The target is a bacterial FIMAH domain-containing protein.

Target sequence: MTSLTNGQVMNVNNLKAGTHAIVITATDQLGNTSTTTVTFQVHATVGGMINAVNQGTQQGLITPMQQTKLISILNSVQSYLNAGNTTGAKNQLSYFITTVQSQSGVGINAAYAALLINWAQDLSSRL

Starting minibinder: DNVTSDLTLEQGSPDAGEQLLALIVKNAVRLVEELAERAAKAGFGDQPVYVTDNIKVLDEDIEVVIRLRARAVRRPDGTIDIEITPA

Predicted starting complex, target first:
Amino acid sequence: MTSLTNGQVMNVNNLKAGTHAIVITATDQLGNTSTTTVTFQVHATVGGMINAVNQGTQQGLITPMQQTKLISILNSVQSYLNAGNTTGAKNQLSYFITTVQSQSGVGINAAYAALLINWAQDLSSRL
Amino acid sequence: DNVTSDLTLEQGSPDAGEQLLALIVKNAVRLVEELAERAAKAGFGDQPVYVTDNIKVLDEDIEVVIRLRARAVRRPDGTIDIEITPA
Repeated sequence: MTSLTNGQVMNVNNLKAGTHAIVITATDQLGNTSTTTVTFQVHATVGGMINAVNQGTQQGLITPMQQTKLISILNSVQSYLNAGNTTGAKNQLSYFITTVQSQSGVGINAAYAALLINWAQDLSSRL
Repeated sequence: DNVTSDLTLEQGSPDAGEQLLALIVKNAVRLVEELAERAAKAGFGDQPVYVTDNIKVLDEDIEVVIRLRARAVRRPDGTIDIEITPA
């Protein structure tokens, strides 16, 4: 059990893109409760995906060979976005997705591959 | 109740954890204030009310526990203030 008093930071690195809900319940000393469900959104970015590839590699979820390839693709996505070339960026995100799919359960942990694909699809849908 | 927040997190951002924590704390404080106010209105207005809050984030297997103490304080005009402190 982790207390979040004293400035502790939550680790939210594995949230998929889209709408999330959290359920918060307060209980008093008499056992009375109050509860709320709060929603928020998660969006993918090129920078966040680069961080996720590097973190996944550090955790042994991505091989260094696939890390290098995926970072190269994400750098190309960013370069297209910087140039205002949305079609080029979407094409490179498709290449990212097919690369991850081909390595799922091989060079990339299968659950993590699904997250990477989800984030790439979200980013592409926003371009 | 259901609250739609304006919060949009950037996945993998160094700020994302702090932003989500702030949203959780804001809503936890609101719930604790609601419980303390109800207790005060039900006839506990002259007594401190202590609330221990256990919050679970049920998405993605994140569990968060926040402990708060709420105290009802009666003003001279008869209205009730709720004071929240860390427990």

Every structure and statement about binding here comes from computational prediction rather than measurement.

## Design 1: Leu9 and Leu23

The binder's leucine 9 goes to methionine and leucine 23 to tyrosine. Leu9 packs against target Phe40 and Val42, and Leu23 against target Val38 and Phe40. Predicted binding is weaker, so the starting binder remains the parent sequence, the one that new mutations are made on. Met9 trades target Val42 for Val12, while Tyr23 leaves Phe40 and hydrogen-bonds to the target's Thr39 backbone. Either larger side chain may fit this hydrophobic patch less well.

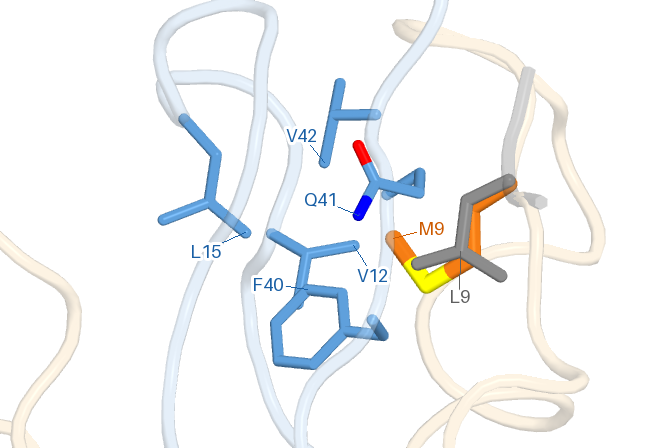
Leucine 9 to methionine (old side chain gray, new orange), with target residues including Val12, Phe40 and Val42 in blue. Here and below, any dashes link polar atoms that lie close in one sampled model; a bond that most other predictions lack is treated as absent in the text.

## Design 2: Asn2 and Asp53

Asparagine 2 becomes histidine and aspartate 53 becomes leucine. Asn2 only grazes target Thr36 and Thr37, as Asp53 does target Thr25. Predicted binding is stronger, and this becomes the parent sequence. His2 rests on target Thr37 and Leu53 on target Ala26. Replacing a charge with a hydrophobic group beside alanine plausibly helps, though either mutation could be responsible.

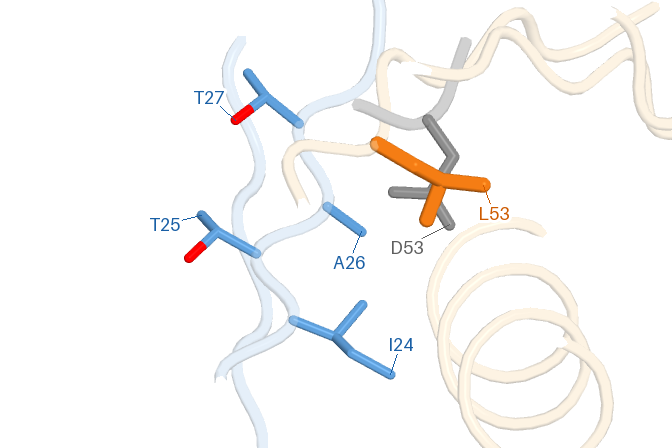
Aspartate 53 to leucine, beside target Ile24 through Thr27.

## Design 3: Thr8, Val29 and Glu83

Here threonine 8 changes to isoleucine, valine 29 to threonine and glutamate 83 to arginine. Only Thr8 has steady contacts, with target Gln41 and His43. Predicted binding is unchanged, and the parent sequence stays. Ile8 keeps only His43, suggesting that the Gln41 contact is dispensable.

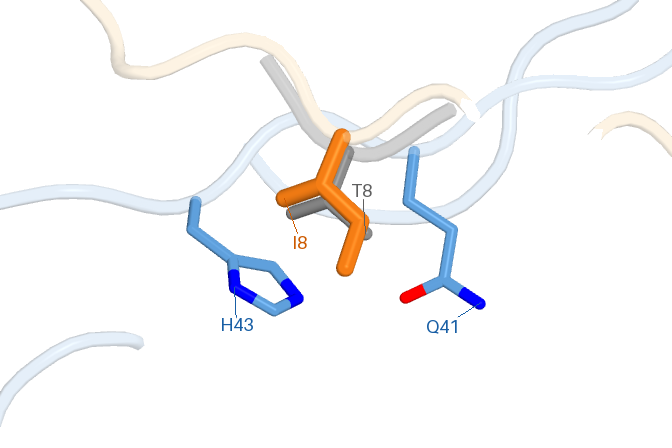
Threonine 8 to isoleucine, with target Gln41 and His43.

## Design 4: Phe44 and Pro86

Phenylalanine 44, which lies against target Leu30, becomes histidine, and proline 86, against target Thr5, becomes asparagine. The parent sequence is kept, as predicted binding hardly moves. His44 loses its contact and Asn86 shifts to target Asn6, so neither original contact appears essential.

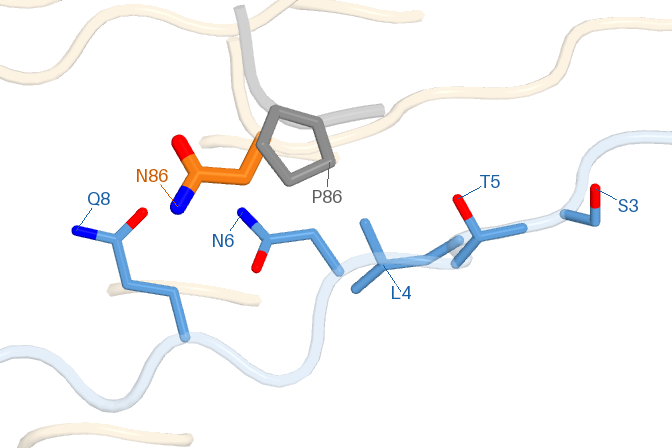
Proline 86 to asparagine, near target Thr5 and Asn6.

## Design 5: Gly17 and Leu21

In the binder's helix, glycine 17 goes to asparagine and leucine 21 to alanine. Gly17 brushes target Met10 and Val12, and Leu21 touches target Leu4. Predicted binding stays level, and both mutations are dropped. Asn17 hydrogen-bonds to the target's Val12 backbone and Ala21 still reaches Leu4, but binder Leu9 loses target Val42. Gains and losses may cancel.

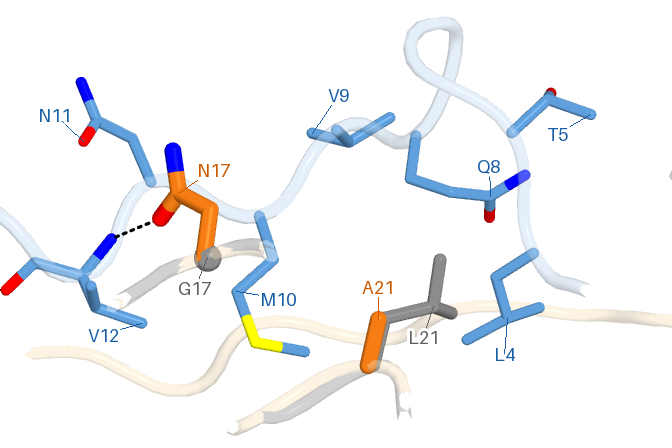
Glycine 17 to asparagine and leucine 21 to alanine, with target residues including Leu4, Met10 and Val12.

## Design 6: Asn27, Gln47 and Asp81

This design takes asparagine 27 to phenylalanine, glutamine 47 to arginine and aspartate 81 to serine. Helix residue Asn27 sits on target Val38; the others have no steady contact. The prediction is for stronger binding, and all three join the parent sequence. Phe27 covers target Thr36 as well as Val38, although binder Asp1 and Arg30 lose hydrogen bonds to Thr36. Extra nonpolar coverage is a plausible reason, but no design isolates it.

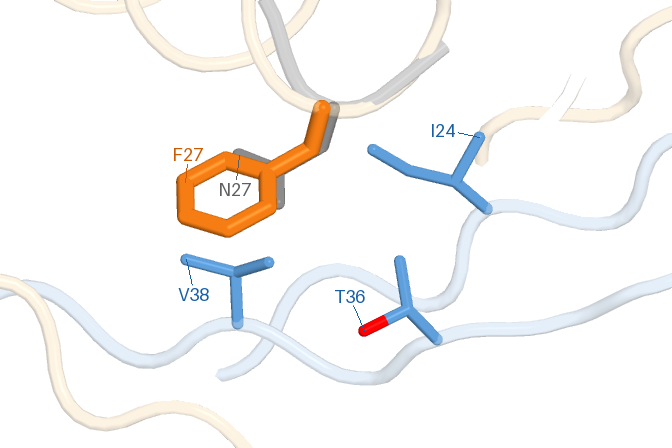
Asparagine 27 to phenylalanine, with target Ile24, Thr36 and Val38.

## Design 7: Leu7, Glu10 and Leu68

Leucine 7 becomes tryptophan, glutamate 10 glutamine and leucine 68 arginine. Leu7 packs on target Phe40 and pairs backbones with Gln41, Glu10 touches target Thr45, and Leu68 meets target Leu4. Predicted binding is much weaker, so the parent sequence stands. Trp7 and Gln10 keep those contacts, but Arg68 scarcely reaches Leu4, and binder Ser5 loses a hydrogen bond to target Thr39. A charge in a hydrophobic spot, or tryptophan's bulk, may be the cause.

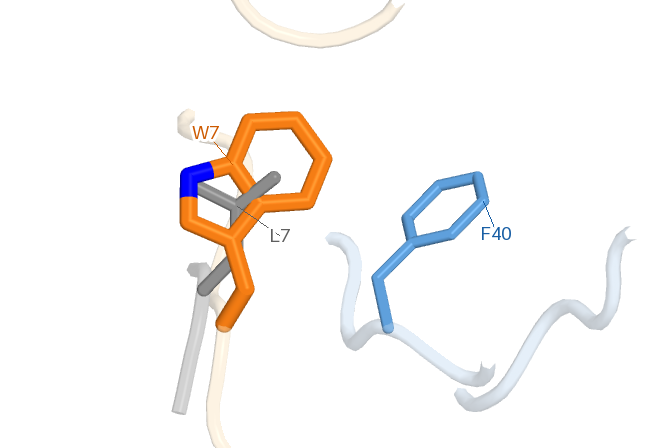
Leucine 7 to tryptophan, against target Phe40.

## Design 8: Leu9, Glu18 and Ala22

The mutations are leucine 9 to phenylalanine, glutamate 18 to valine and alanine 22 to glutamine. Only Leu9 engages the target, at Phe40 and Val42 and through backbone bonds to Gln41 and His43. Binding is predicted to be far weaker, and none is retained. Phe9 keeps the backbone pairing but loses Val42, and binder Leu7 comes off target Phe40. The ring may crowd a space suited to leucine.

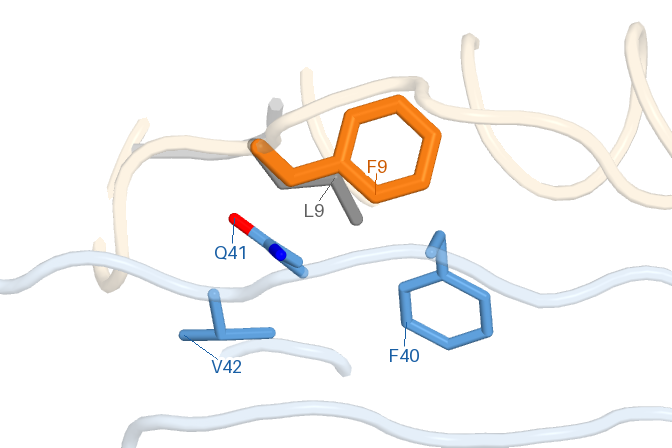
Leucine 9 to phenylalanine, with target Phe40, Gln41 and Val42.

## Design 9: Asp15 and Ile62

Aspartate 15 changes to serine and isoleucine 62 to glycine. Asp15 has no steady contact, and loop residue Ile62 skims target Met10, Asn11 and Leu15. Stronger predicted binding makes this the new parent sequence. Neither new residue holds a target contact, yet binder Leu53 gains target Ile24, Val57 gains target His20, and Asp59 forms a salt bridge with target Lys16. Glycine's flexibility may let the preceding strand settle closer.

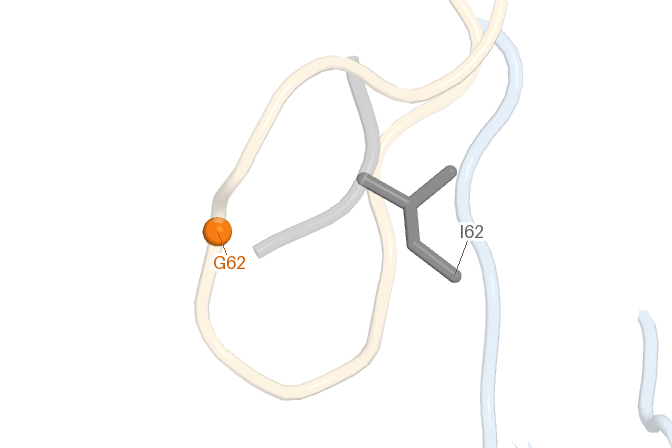
Isoleucine 62 to glycine, with the old binder overlaid on the new pose and no target residue close enough to draw.

## Design 10: Ile55 and Ile80

Isoleucine 55, on target Ile24, goes to methionine. Isoleucine 80, which touches target Thr2 and pairs backbones with Met1 and Ser3, goes to glutamine. Predicted binding is about the same, leaving the parent sequence in place. Both replacements keep these contacts, as expected where the backbone does much of the work or the side chain stays hydrophobic.

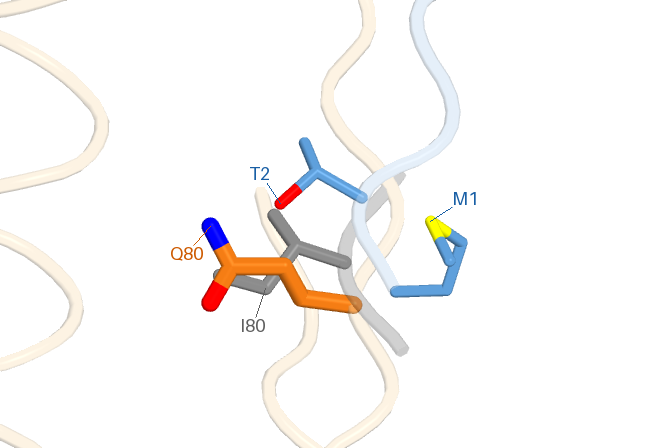
Isoleucine 80 to glutamine, with target Met1 and Thr2.

## Design 11: Leu9 and Leu58

Leucine 9 becomes glutamate and leucine 58 becomes arginine. Leu9 sits on target Phe40 and Val42, while Leu58 pairs backbones with target Ala21. The result is much weaker predicted binding, and both are discarded. Arg58 keeps its pairing, but Glu9 moves to target Thr45 and Gly48, abandoning the hydrophobic patch and the backbone bonds to Gln41 and His43. A carboxylate is probably too costly to bury there, though Arg58 may contribute.

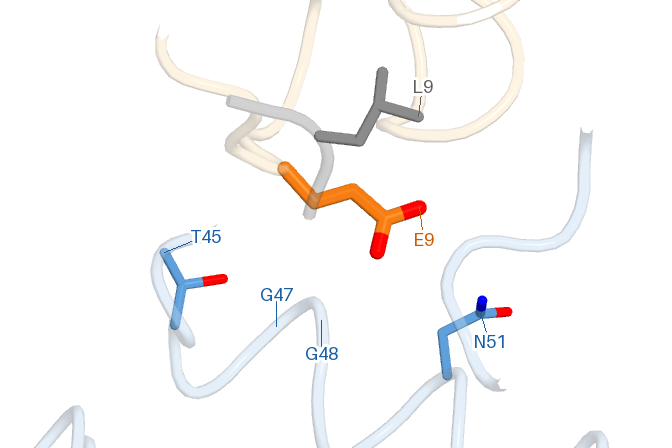
Leucine 9 to glutamate, with the old binder overlaid on the new pose, near target Thr45, Gly48 and Asn51.

## Design 12: Glu34 and Thr79

Glutamate 34, hydrogen-bonded to target Ser34, changes to tyrosine, as does threonine 79, which touches target Met1. Predicted binding holds steady, and the parent sequence is unchanged. The tyrosines pack on those same partners, while binder Leu31 and Leu35 lose some packing, so the added bulk seems to bring no net benefit.

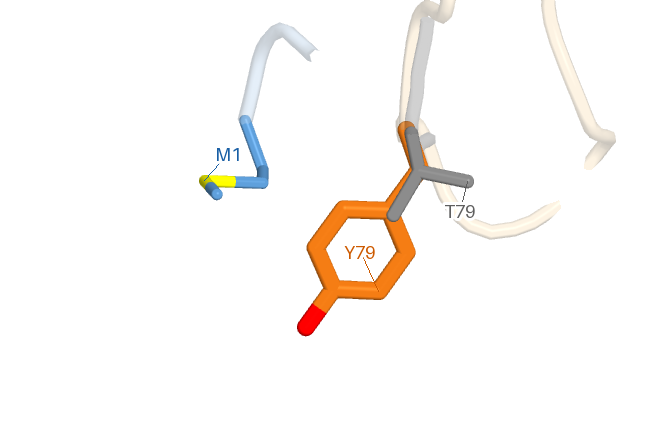
Threonine 79 to tyrosine, beside target Met1.

## Design 13: Arg38 and Pro48

Arginine 38 goes to tyrosine and proline 48 to serine. Arg38 lies on target Asn32 and hydrogen-bonds to the Thr33 backbone; Pro48's backbone bonds to target Gln29. With no real change in predicted binding, neither is adopted. Ser48 keeps its bond and Tyr38 loses steady contact, suggesting that the arginine is replaceable.

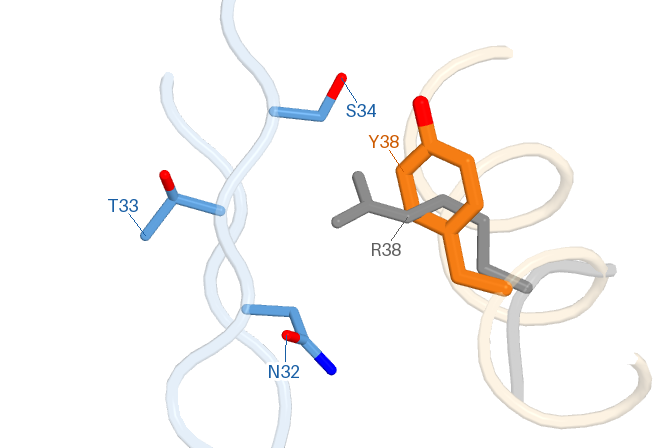
Arginine 38 to tyrosine, with target Asn32, Thr33 and Ser34.

## Design 14: Arg38 and Leu58

Now arginine 38, at target Asn32 and Thr33, becomes phenylalanine, and leucine 58, paired with target Ala21, becomes arginine. Predicted binding comes out weaker, so the parent sequence is retained. Phe38 has no steady contact, Arg58 keeps its pairing, and binder Leu35 loses target Thr27 and Thr33. Since Tyr38 is tolerated, Arg58 is a suspect, though its contacts do not show why.

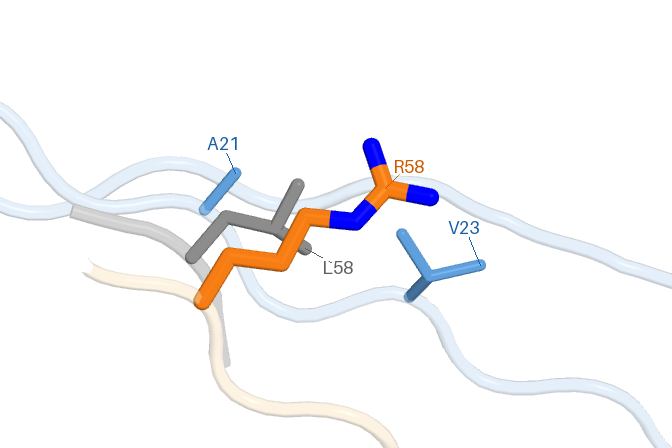
Leucine 58 to arginine, with target Ala21 and Val23.

## Design 15: Thr4, Lys56 and Leu58

Threonine 4 and lysine 56 both go to serine, and leucine 58 to isoleucine. Thr4 grazes target Thr39, while Lys56 and Leu58 pair backbones with target Val23 and Ala21. Predicted binding is similar, and the parent sequence carries on. All these contacts persist, probably because strand pairing relies on main-chain atoms.

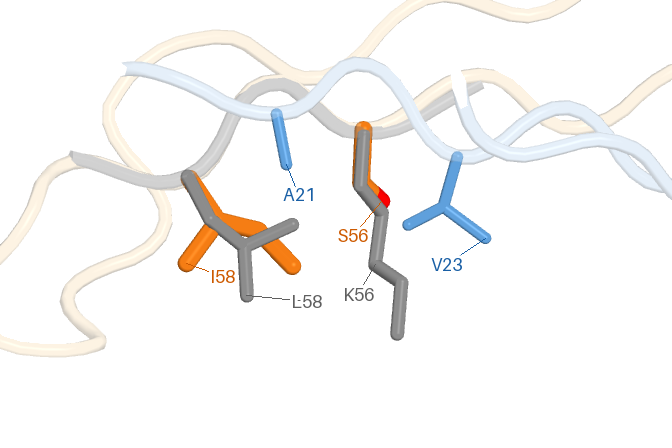
Leucine 58 to isoleucine and lysine 56 to serine, opposite target Ala21 and Val23.

## Design 16: Leu23, Val25 and Asn54

Leucine 23 becomes alanine, valine 25 glycine and asparagine 54 serine. Leu23 packs against target Ile22, Val38 and Phe40, Val25 brushes target Leu4, and Asn54 pairs backbones with target Thr25. Predicted binding is essentially unaffected, and the mutations are set aside. Gly25 and Ser54 behave as before, but Ala23 merely grazes Ile22. The contacts do not explain why losing that packing costs so little.

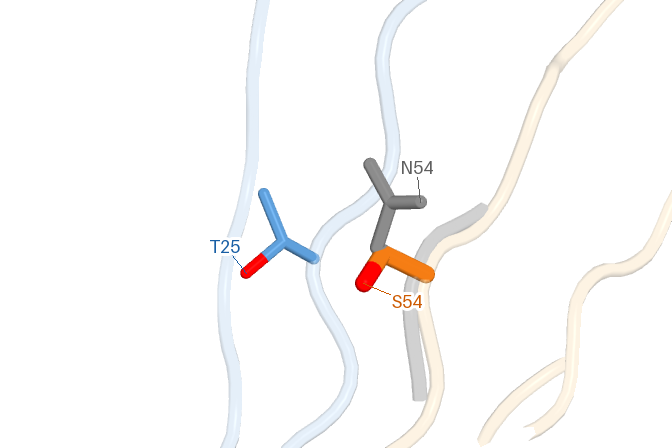
Asparagine 54 to serine, opposite target Thr25.

## Design 17: Leu21 and Phe27

Leucine 21, on target Met10, goes to phenylalanine, and phenylalanine 27, on target Thr36 and Val38, goes to leucine. Predicted binding matches that of the parent sequence, which stays. Phe21 adds target Leu4, while Leu27 exchanges Thr36 for target Ile22 and Ile24. Position 27 may need hydrophobicity more than a ring.

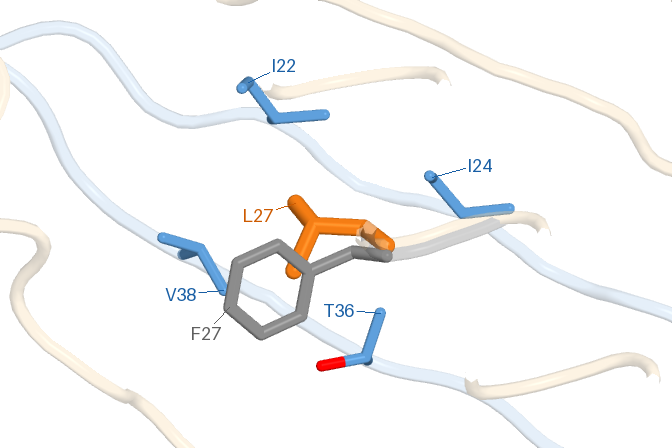
Phenylalanine 27 to leucine, with target Ile22, Ile24, Thr36 and Val38.

## What the predictions favor

The best sequence is design 9, which carries His2, Ser15, Phe27, Arg47, Leu53, Gly62 and Ser81. Its predicted binding is far stronger than the starting binder's, with a confidently modelled interface.

Final sequence: DHVTSDLTLEQGSPSAGEQLLALIVKFAVRLVEELAERAAKAGFGDRPVYVTLNIKVLDEDGEVVIRLRARAVRRPDGTISIEITPA

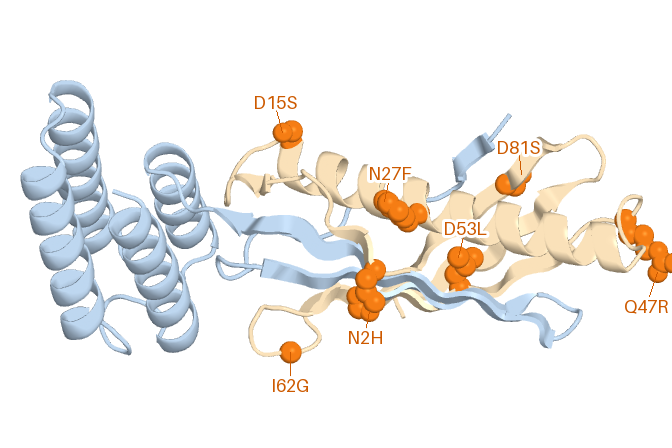
The final complex, with the target pale blue, the binder pale orange and the mutated side chains as orange spheres.

The predictions favor backbone pairing along three target stretches: Thr37 to His43, Thr19 to Gln29, and Met1 to Thr5. Binder positions 54, 56 and 80 accept different polar side chains while keeping that pairing.

Hydrophobic side chains supply much of the rest: binder Leu7 and Leu9 on target Phe40, helix residues Leu20, Ile24, Phe27 and Leu31 across target Met10, Ile22, Val38 and Thr36, and Leu53 on target Ile24 and Ala26. The best design also has a glycine at binder position 62, and nearby aspartates that meet target Lys16.

Leucine is the favored choice at binder position 9, since every design replacing it has weaker predicted binding, although each includes other mutations. With the same caveat, the predictions argue against tryptophan at 7, tyrosine at 23, and arginine at 58 or 68. Above all, they favor keeping charge and extra bulk away from the patch around target Phe40.